Engineer: The target is an MmcQ/YjbR family DNA-binding protein from Pedobacter: MKAINFNPVDFEPVRQIALQFPDASDSLSHYDTPSIKIKKNLLCRLHENGEWLAVRTDFESRERFLEEYPESCFITPHYKDYPYICLYINSYSRELLKEVLETGFKAITAKKKK

The starting nanobody, numbered sequentially along its chain, is: QVQLQESGGGLVQPGSSLRLSCAASGFTFSNYPMHWVRQAPGKGPEWVSIISPKEGVANYATSVKGRFSISRDNPSKTLYLQMNSLRPEDSAVYYCARGGDGSPSPSSGFEAFPYRGQGTQVTVSS

Computed backbone of the complex, before any changes:
Amino acid sequence: MKAINFNPVDFEPVRQIALQFPDASDSLSHYDTPSIKIKKNLLCRLHENGEWLAVRTDFESRERFLEEYPESCFITPHYKDYPYICLYINSYSRELLKEVLETGFKAITAKKKK
Amino acid sequence: QVQLQESGGGLVQPGSSLRLSCAASGFTFSNYPMHWVRQAPGKGPEWVSIISPKEGVANYATSVKGRFSISRDNPSKTLYLQMNSLRPEDSAVYYCARGGDGSPSPSSGFEAFPYRGQGTQVTVSS
């Protein structure tokens, strides 16, 4: 059984930015952890262990974030083949969080054209 | 009130190992990610490693990956850096730093790590 231990306050910076995106909504993920969706597509969720955010990206942007911001960004083996990136909570700037969320929003909305 | 005290530095030969320690007080240690940052003479600060608060998920700068290992002991409020296969370019003052809720402009430099100790000197030379 995975540990389920998170502080909801750690998701407030995400809400302040992401709820301003078109069609964004608050929701709860699988373990009742906070998440934001764009329509039905997951943009971001707080991981059930409470220690990182999982944020939608595209693979090219993910590689750039991992290279430029290793102090904030990582992936787990689970995400190797899925276009998500992990951000350590309390170790990212507001500017980085905004950039990653905007990238995820664009990836979700641009996907319908391809 | 946040206090961080590094120790364990020294003068060693290339290929040697050292273990740095950092004693923390004045905050709830187990709630914060912790970092190591280093600065060599005449150079800007270089981020070295991060570890998550409780699950211990770590990441490293490419220059130290595979040689350095970060760890923490939350009951004793202590952060560690195990440095193996040391090279002359690892010579620097090493600082432990608390992850913060700050909004630093640059991703490099000490402005991103306002809560850091006084550092411990590591010198690798023949």

Analyst: All structures and binding effects here are inferred by computation, not observed.

Engineer: What does P53L do in the binder's CDR2?

Analyst: It is predicted to destabilize the complex severely. P53 rests against target E51, whereas the leucine mutant has no reliable pose. Proline's rigid ring may shape the loop for that contact.

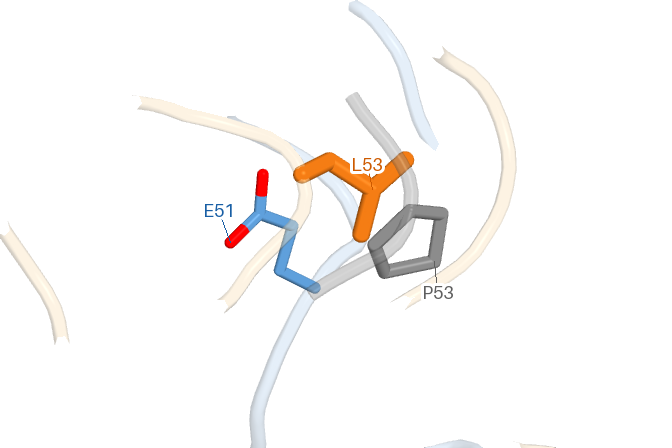
P53L beside target E51, with the old side chain gray, the new one orange and target residues blue. In every panel, a dashed line is a polar contact in that particular model; the discussion ignores those that don't recur across predictions.

Engineer: And K54R, next door?

Analyst: It is predicted to strengthen binding greatly and becomes the running best. Lysine offers only a backbone hydrogen bond to target E51. Arginine keeps that, adds packing and a salt bridge with E51, and hydrogen-bonds to the backbones of target N5 and N49. Its broad guanidinium group probably helps by serving several partners at once.

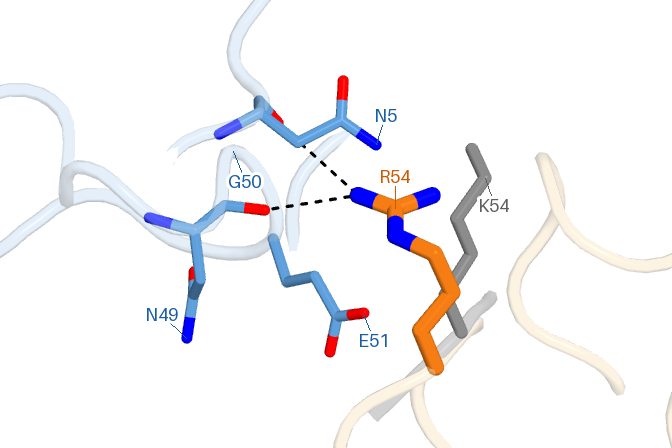
K54R with target N5, N49, G50 and E51.

Engineer: Keeping R54, what about E55D+N59S+G102M?

Analyst: That is predicted to be very damaging. Binder E55 lies against target N49, E51 and W52, binder N59 bonds to the target backbone at P70 and C73, and binder G102 grazes target N90 and Y92. The mutant cannot be placed confidently. Shorter side chains at 55 and 59 may fall short of their partners, but no mutation is isolated.

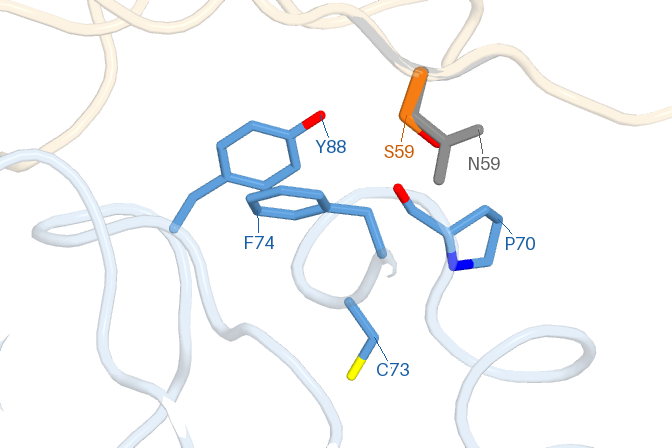
N59S overlaid on the earlier pose, with target P70, C73, F74 and Y88.

Engineer: How does S105T+S107A+F113Y fare in CDR3?

Analyst: It is predicted to be advantageous, and all three join the running best. None of the old residues contacts the target steadily. T105 now brushes target Y92, S93 and R94, A107 brushes target S93 and E95, and Y113 makes no lasting contact. Such light touches don't clearly explain the gain or single out a mutation.

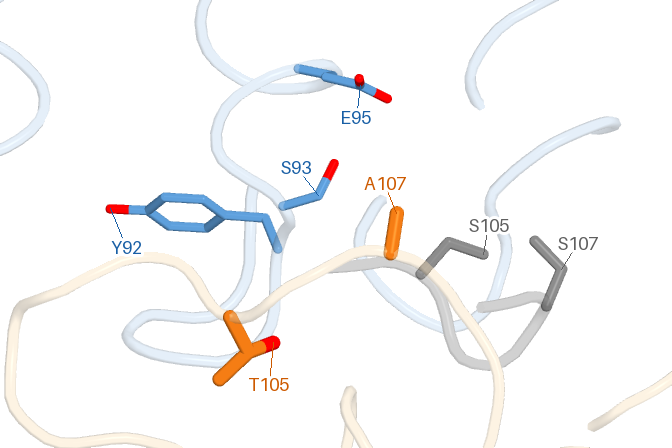
S105T and S107A near target Y92, S93 and E95, with the old binder overlaid on the new pose.

Engineer: What happens with V57Y?

Analyst: It is predicted to weaken binding sharply. V57, in CDR2, sits against target F74 and Y88 and makes a backbone hydrogen bond to Y88. Tyrosine yields no dependable pose, perhaps because its ring is too large to fit beside those aromatics.

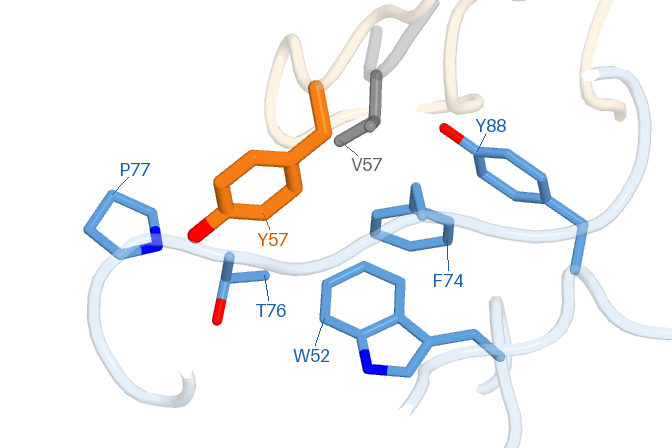
V57Y among target W52, F74, T76, P77 and Y88.

Engineer: And three alanines, E55A+G99A+S103A?

Analyst: They are predicted to destabilize the complex greatly. Binder E55 packs against target E51 and W52, while binder G99 and S103 only skim target N90. No convincing pose remains. Lost glutamate packing is a plausible cause, though the CDR3 mutations could contribute.

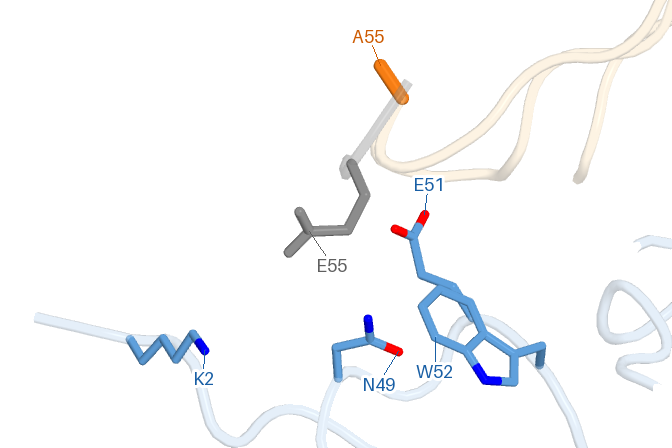
E55A with target K2, N49, E51 and W52.

Engineer: What about N31I in CDR1?

Analyst: It is predicted to be highly damaging. N31 scarcely reaches target I89, isoleucine has no steady contact, and binder R54 stops packing against target E51. These small changes don't account for so large a loss.

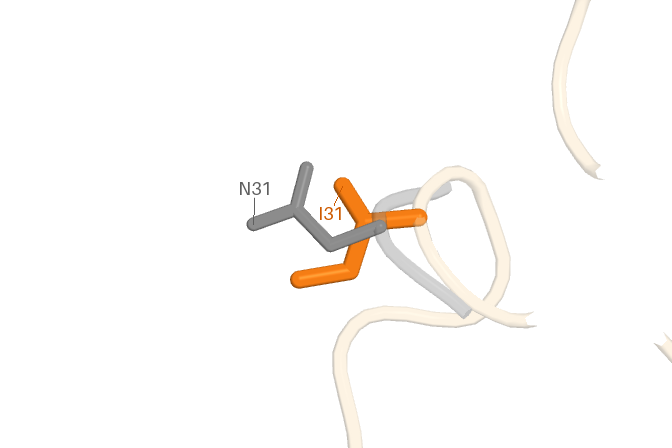
N31I, with no target residue close enough to be drawn.

Engineer: How about P33F+V57Q+A107S?

Analyst: This mutant is predicted to weaken binding greatly. In CDR1, F33 touches target E51 and Y88 as well as proline's partner, I89. Q57 adds target W52 but loses its backbone bond to Y88, which binder A58 now makes, and S107 has no steady contact. Binder H35 loses its bond to target S91, while binder S52 and R54 stop packing against Y88 and E51, respectively. The new contacts may come at the cost of better ones.

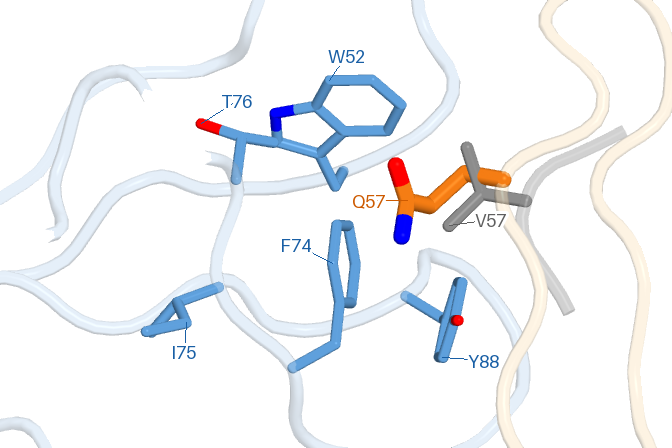
V57Q with target W52, F74, I75, T76 and Y88.

Engineer: And P33S+S52T+D101N?

Analyst: It is predicted to destabilize the complex badly. Binder P33 leans on target I89, binder S52 hydrogen-bonds to target E51 and lies against Y88, and binder D101 grazes target N90. The mutant has no trustworthy pose. Threonine's extra methyl might crowd position 52, but the three effects can't be separated.

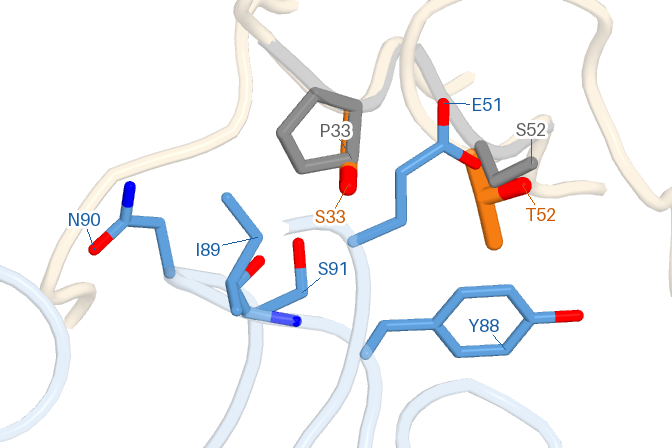
P33S and S52T overlaid on the earlier pose, with target E51, Y88, I89, N90 and S91.

Engineer: What does I50F+G99E+G100K do?

Analyst: It is predicted to be severely damaging. Binder I50 meets target Y88, binder G99 skims target N90 and S91, and binder G100 bonds backbone to backbone with N90. No reliable pose survives. A ring at 50 could crowd Y88, or replacing the glycines could distort CDR3.

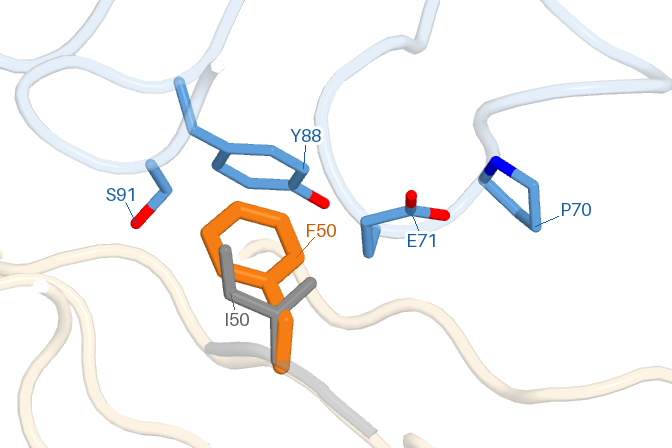
I50F overlaid on the earlier pose, with target P70, E71, Y88 and S91.

Engineer: What about a hydrophobic replacement, R54I?

Analyst: That is predicted to weaken binding drastically, leaving no credible pose. Isoleucine's side chain can supply neither the salt bridge to target E51 nor the hydrogen bonds to the N5 and N49 backbones, which likely explains the loss.

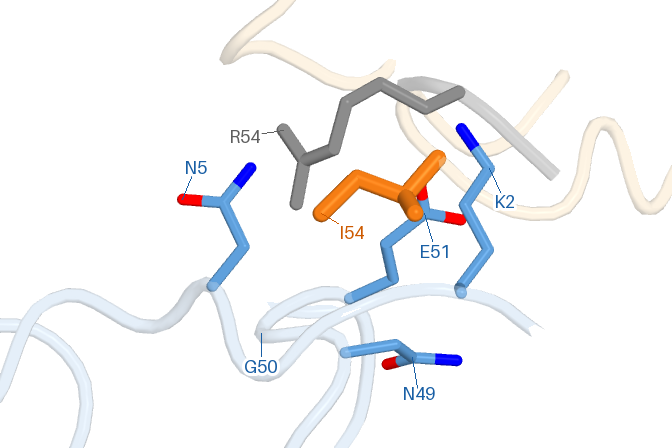
R54I overlaid on the earlier pose, with target N5, N49 and E51.

Engineer: And S52K?

Analyst: It is predicted to destabilize the complex severely. Serine fits against target Y88 while bonding to E51, and the lysine mutant finds no clear placement. Although a positive charge might suit E51, there is probably too little room.

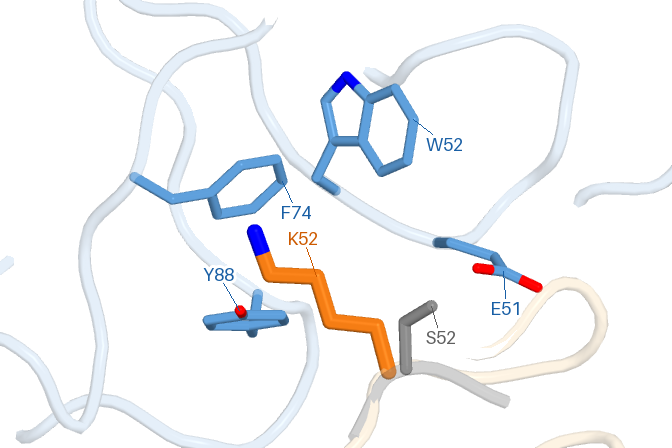
S52K overlaid on the earlier pose, with target E51, W52, F74 and Y88.

Engineer: How does A58V compare?

Analyst: It is predicted to weaken binding. Both residues only graze target Y88, but two backbone hydrogen bonds disappear: binder V57 to Y88, and binder G100 to target N90. The branched side chain may shift how CDR2 sits.

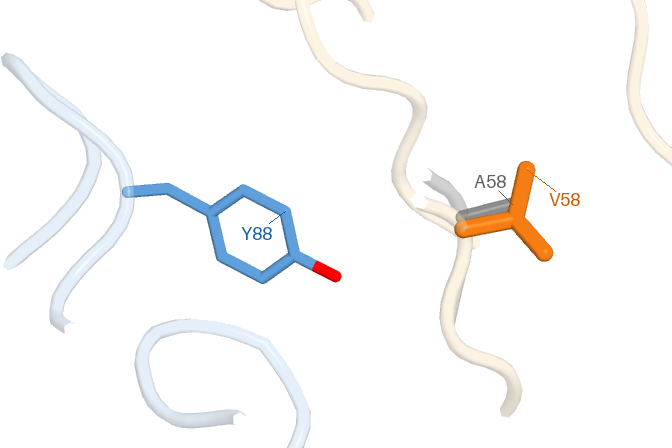
A58V beside target Y88.

Engineer: And H35Y in CDR1?

Analyst: It is predicted to be damaging. Histidine hydrogen-bonds to target S91, whereas tyrosine merely presses against it, and binder N59 loses its packing with target P70. The longer side chain seems poorly placed to make that bond.

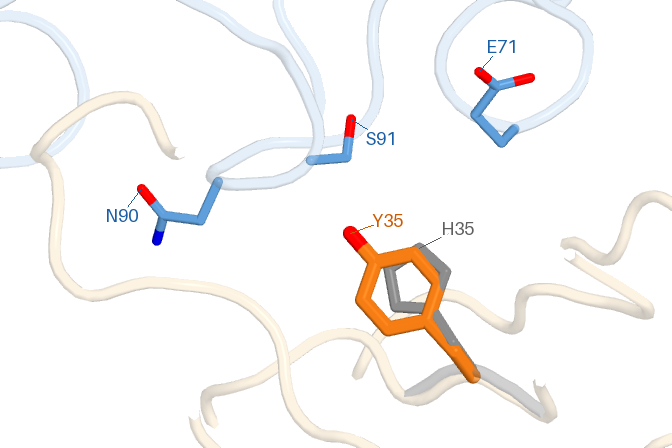
H35Y with target E71, N90 and S91.

Engineer: What does N59M do?

Analyst: It is predicted to weaken binding greatly. Asparagine packs against target P70 and hydrogen-bonds to the backbones of P70 and C73. Methionine lacks the amide for those bonds, which may be why no dependable pose emerges.

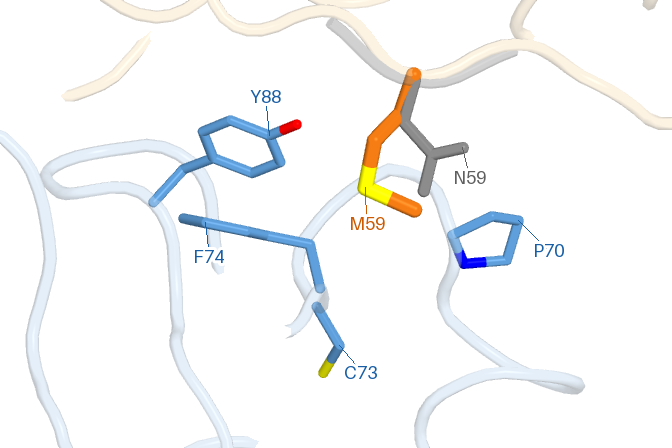
N59M overlaid on the earlier pose, with target P70, C73, F74 and Y88.

Engineer: What about G99K in CDR3?

Analyst: It is predicted to stabilize the complex and enters the running best. Glycine hardly reaches target N90 and S91, while lysine packs against both. Binder S103 gains a bond to the N90 backbone, and binder E55 and N59 gain packing with target N49 and Y88, respectively. That apparently outweighs three lost bonds: binder H35 to S91, binder R54 to target N5, and binder G100's backbone-to-backbone link with N90. No salt bridge appears, so reach may matter more than charge.

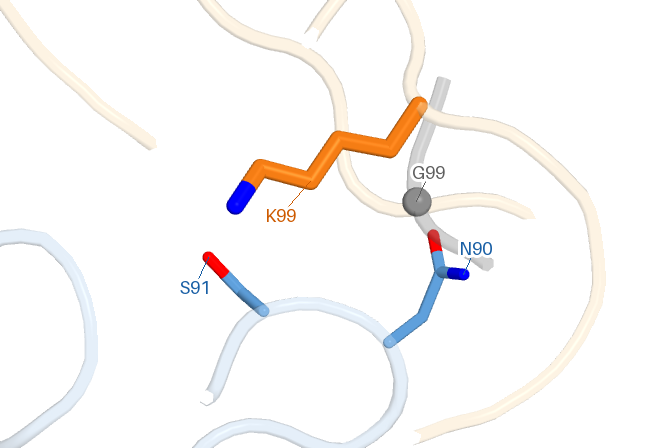
G99K with target N90 and S91.

Engineer: With K99 in place, how does S52A+R54M+T105K fare?

Analyst: It is predicted to be very damaging, with no reliable pose. Alanine and methionine remove the hydroxyl and the charge that engage target E51. Binder T105, which now packs against target N90 and pairs backbones with Y92, is also replaced. Any of the three could contribute.

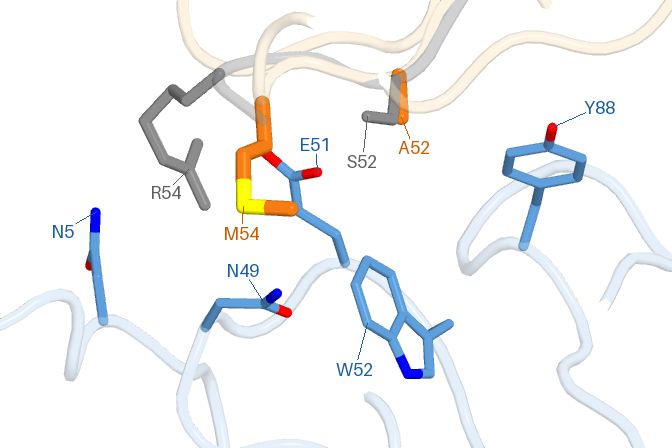
R54M and S52A overlaid on the earlier pose, with target N5, N49, E51, W52 and Y88.

Engineer: And R54K in this background?

Analyst: It is predicted to destabilize the complex greatly. Only the backbone bond to target E51 remains, without the salt bridge, the packing or the bond to target N49. Positive charge alone appears insufficient here.

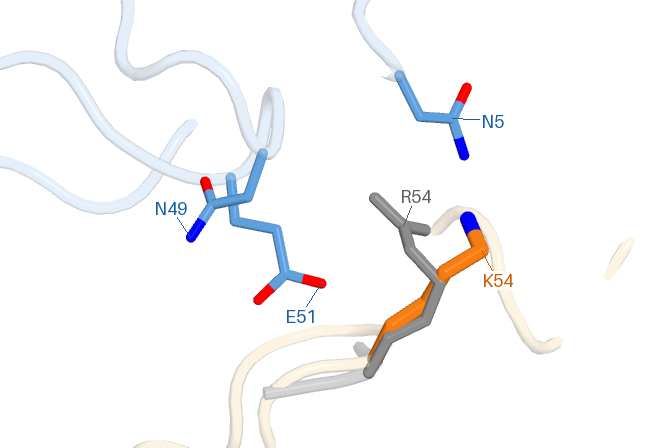
R54K with target N5, N49 and E51.

Engineer: Which design comes out best overall?

Analyst: The one carrying K54R+G99K+S105T+S107A+F113Y, which is predicted to bind far more strongly than the start and has a confidently modelled interface: QVQLQESGGGLVQPGSSLRLSCAASGFTFSNYPMHWVRQAPGKGPEWVSIISPREGVANYATSVKGRFSISRDNPSKTLYLQMNSLRPEDSAVYYCARKGDGSPTPASGFEAYPYRGQGTQVTVSS

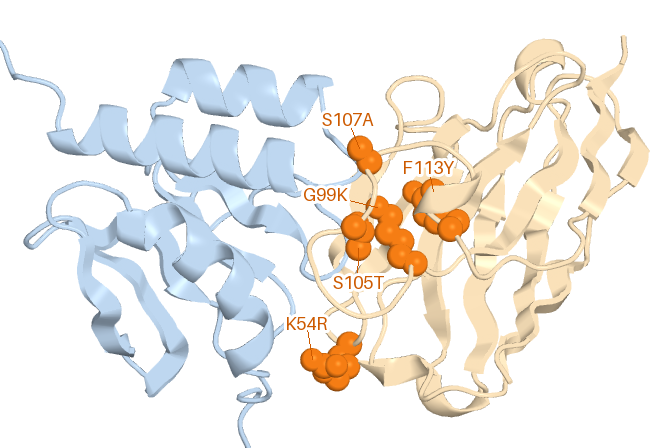
The whole final complex, with the target pale blue, the binder pale orange and side chains that differ from the start as orange spheres.

Engineer: What does this target want from a binder?

Analyst: The predictions favor a CDR2 fitted closely around target E51 and Y88. Facing E51, the binder does best with a small hydrogen-bonding serine at 52, proline at 53, arginine at 54 and probably glutamate at 55, which changes only in combinations. Aliphatic I50 and V57 meet the target's aromatics, the amide of N59 bonds to its backbone, and framework W47 covers target P70 and E71.

In CDR3, they favor a long lysine at 99 against target N90 and S91. Binder G100, G102, S103 and T105 hydrogen-bond to target N90 or Y92, while binder P104 packs against target P13 and Y92 through R94.

They disfavor extra bulk at binder positions 35, 52, 53, 57 and 58, hydrophobic replacements at 31, 54 and 59, and treating lysine as equivalent to arginine at 54.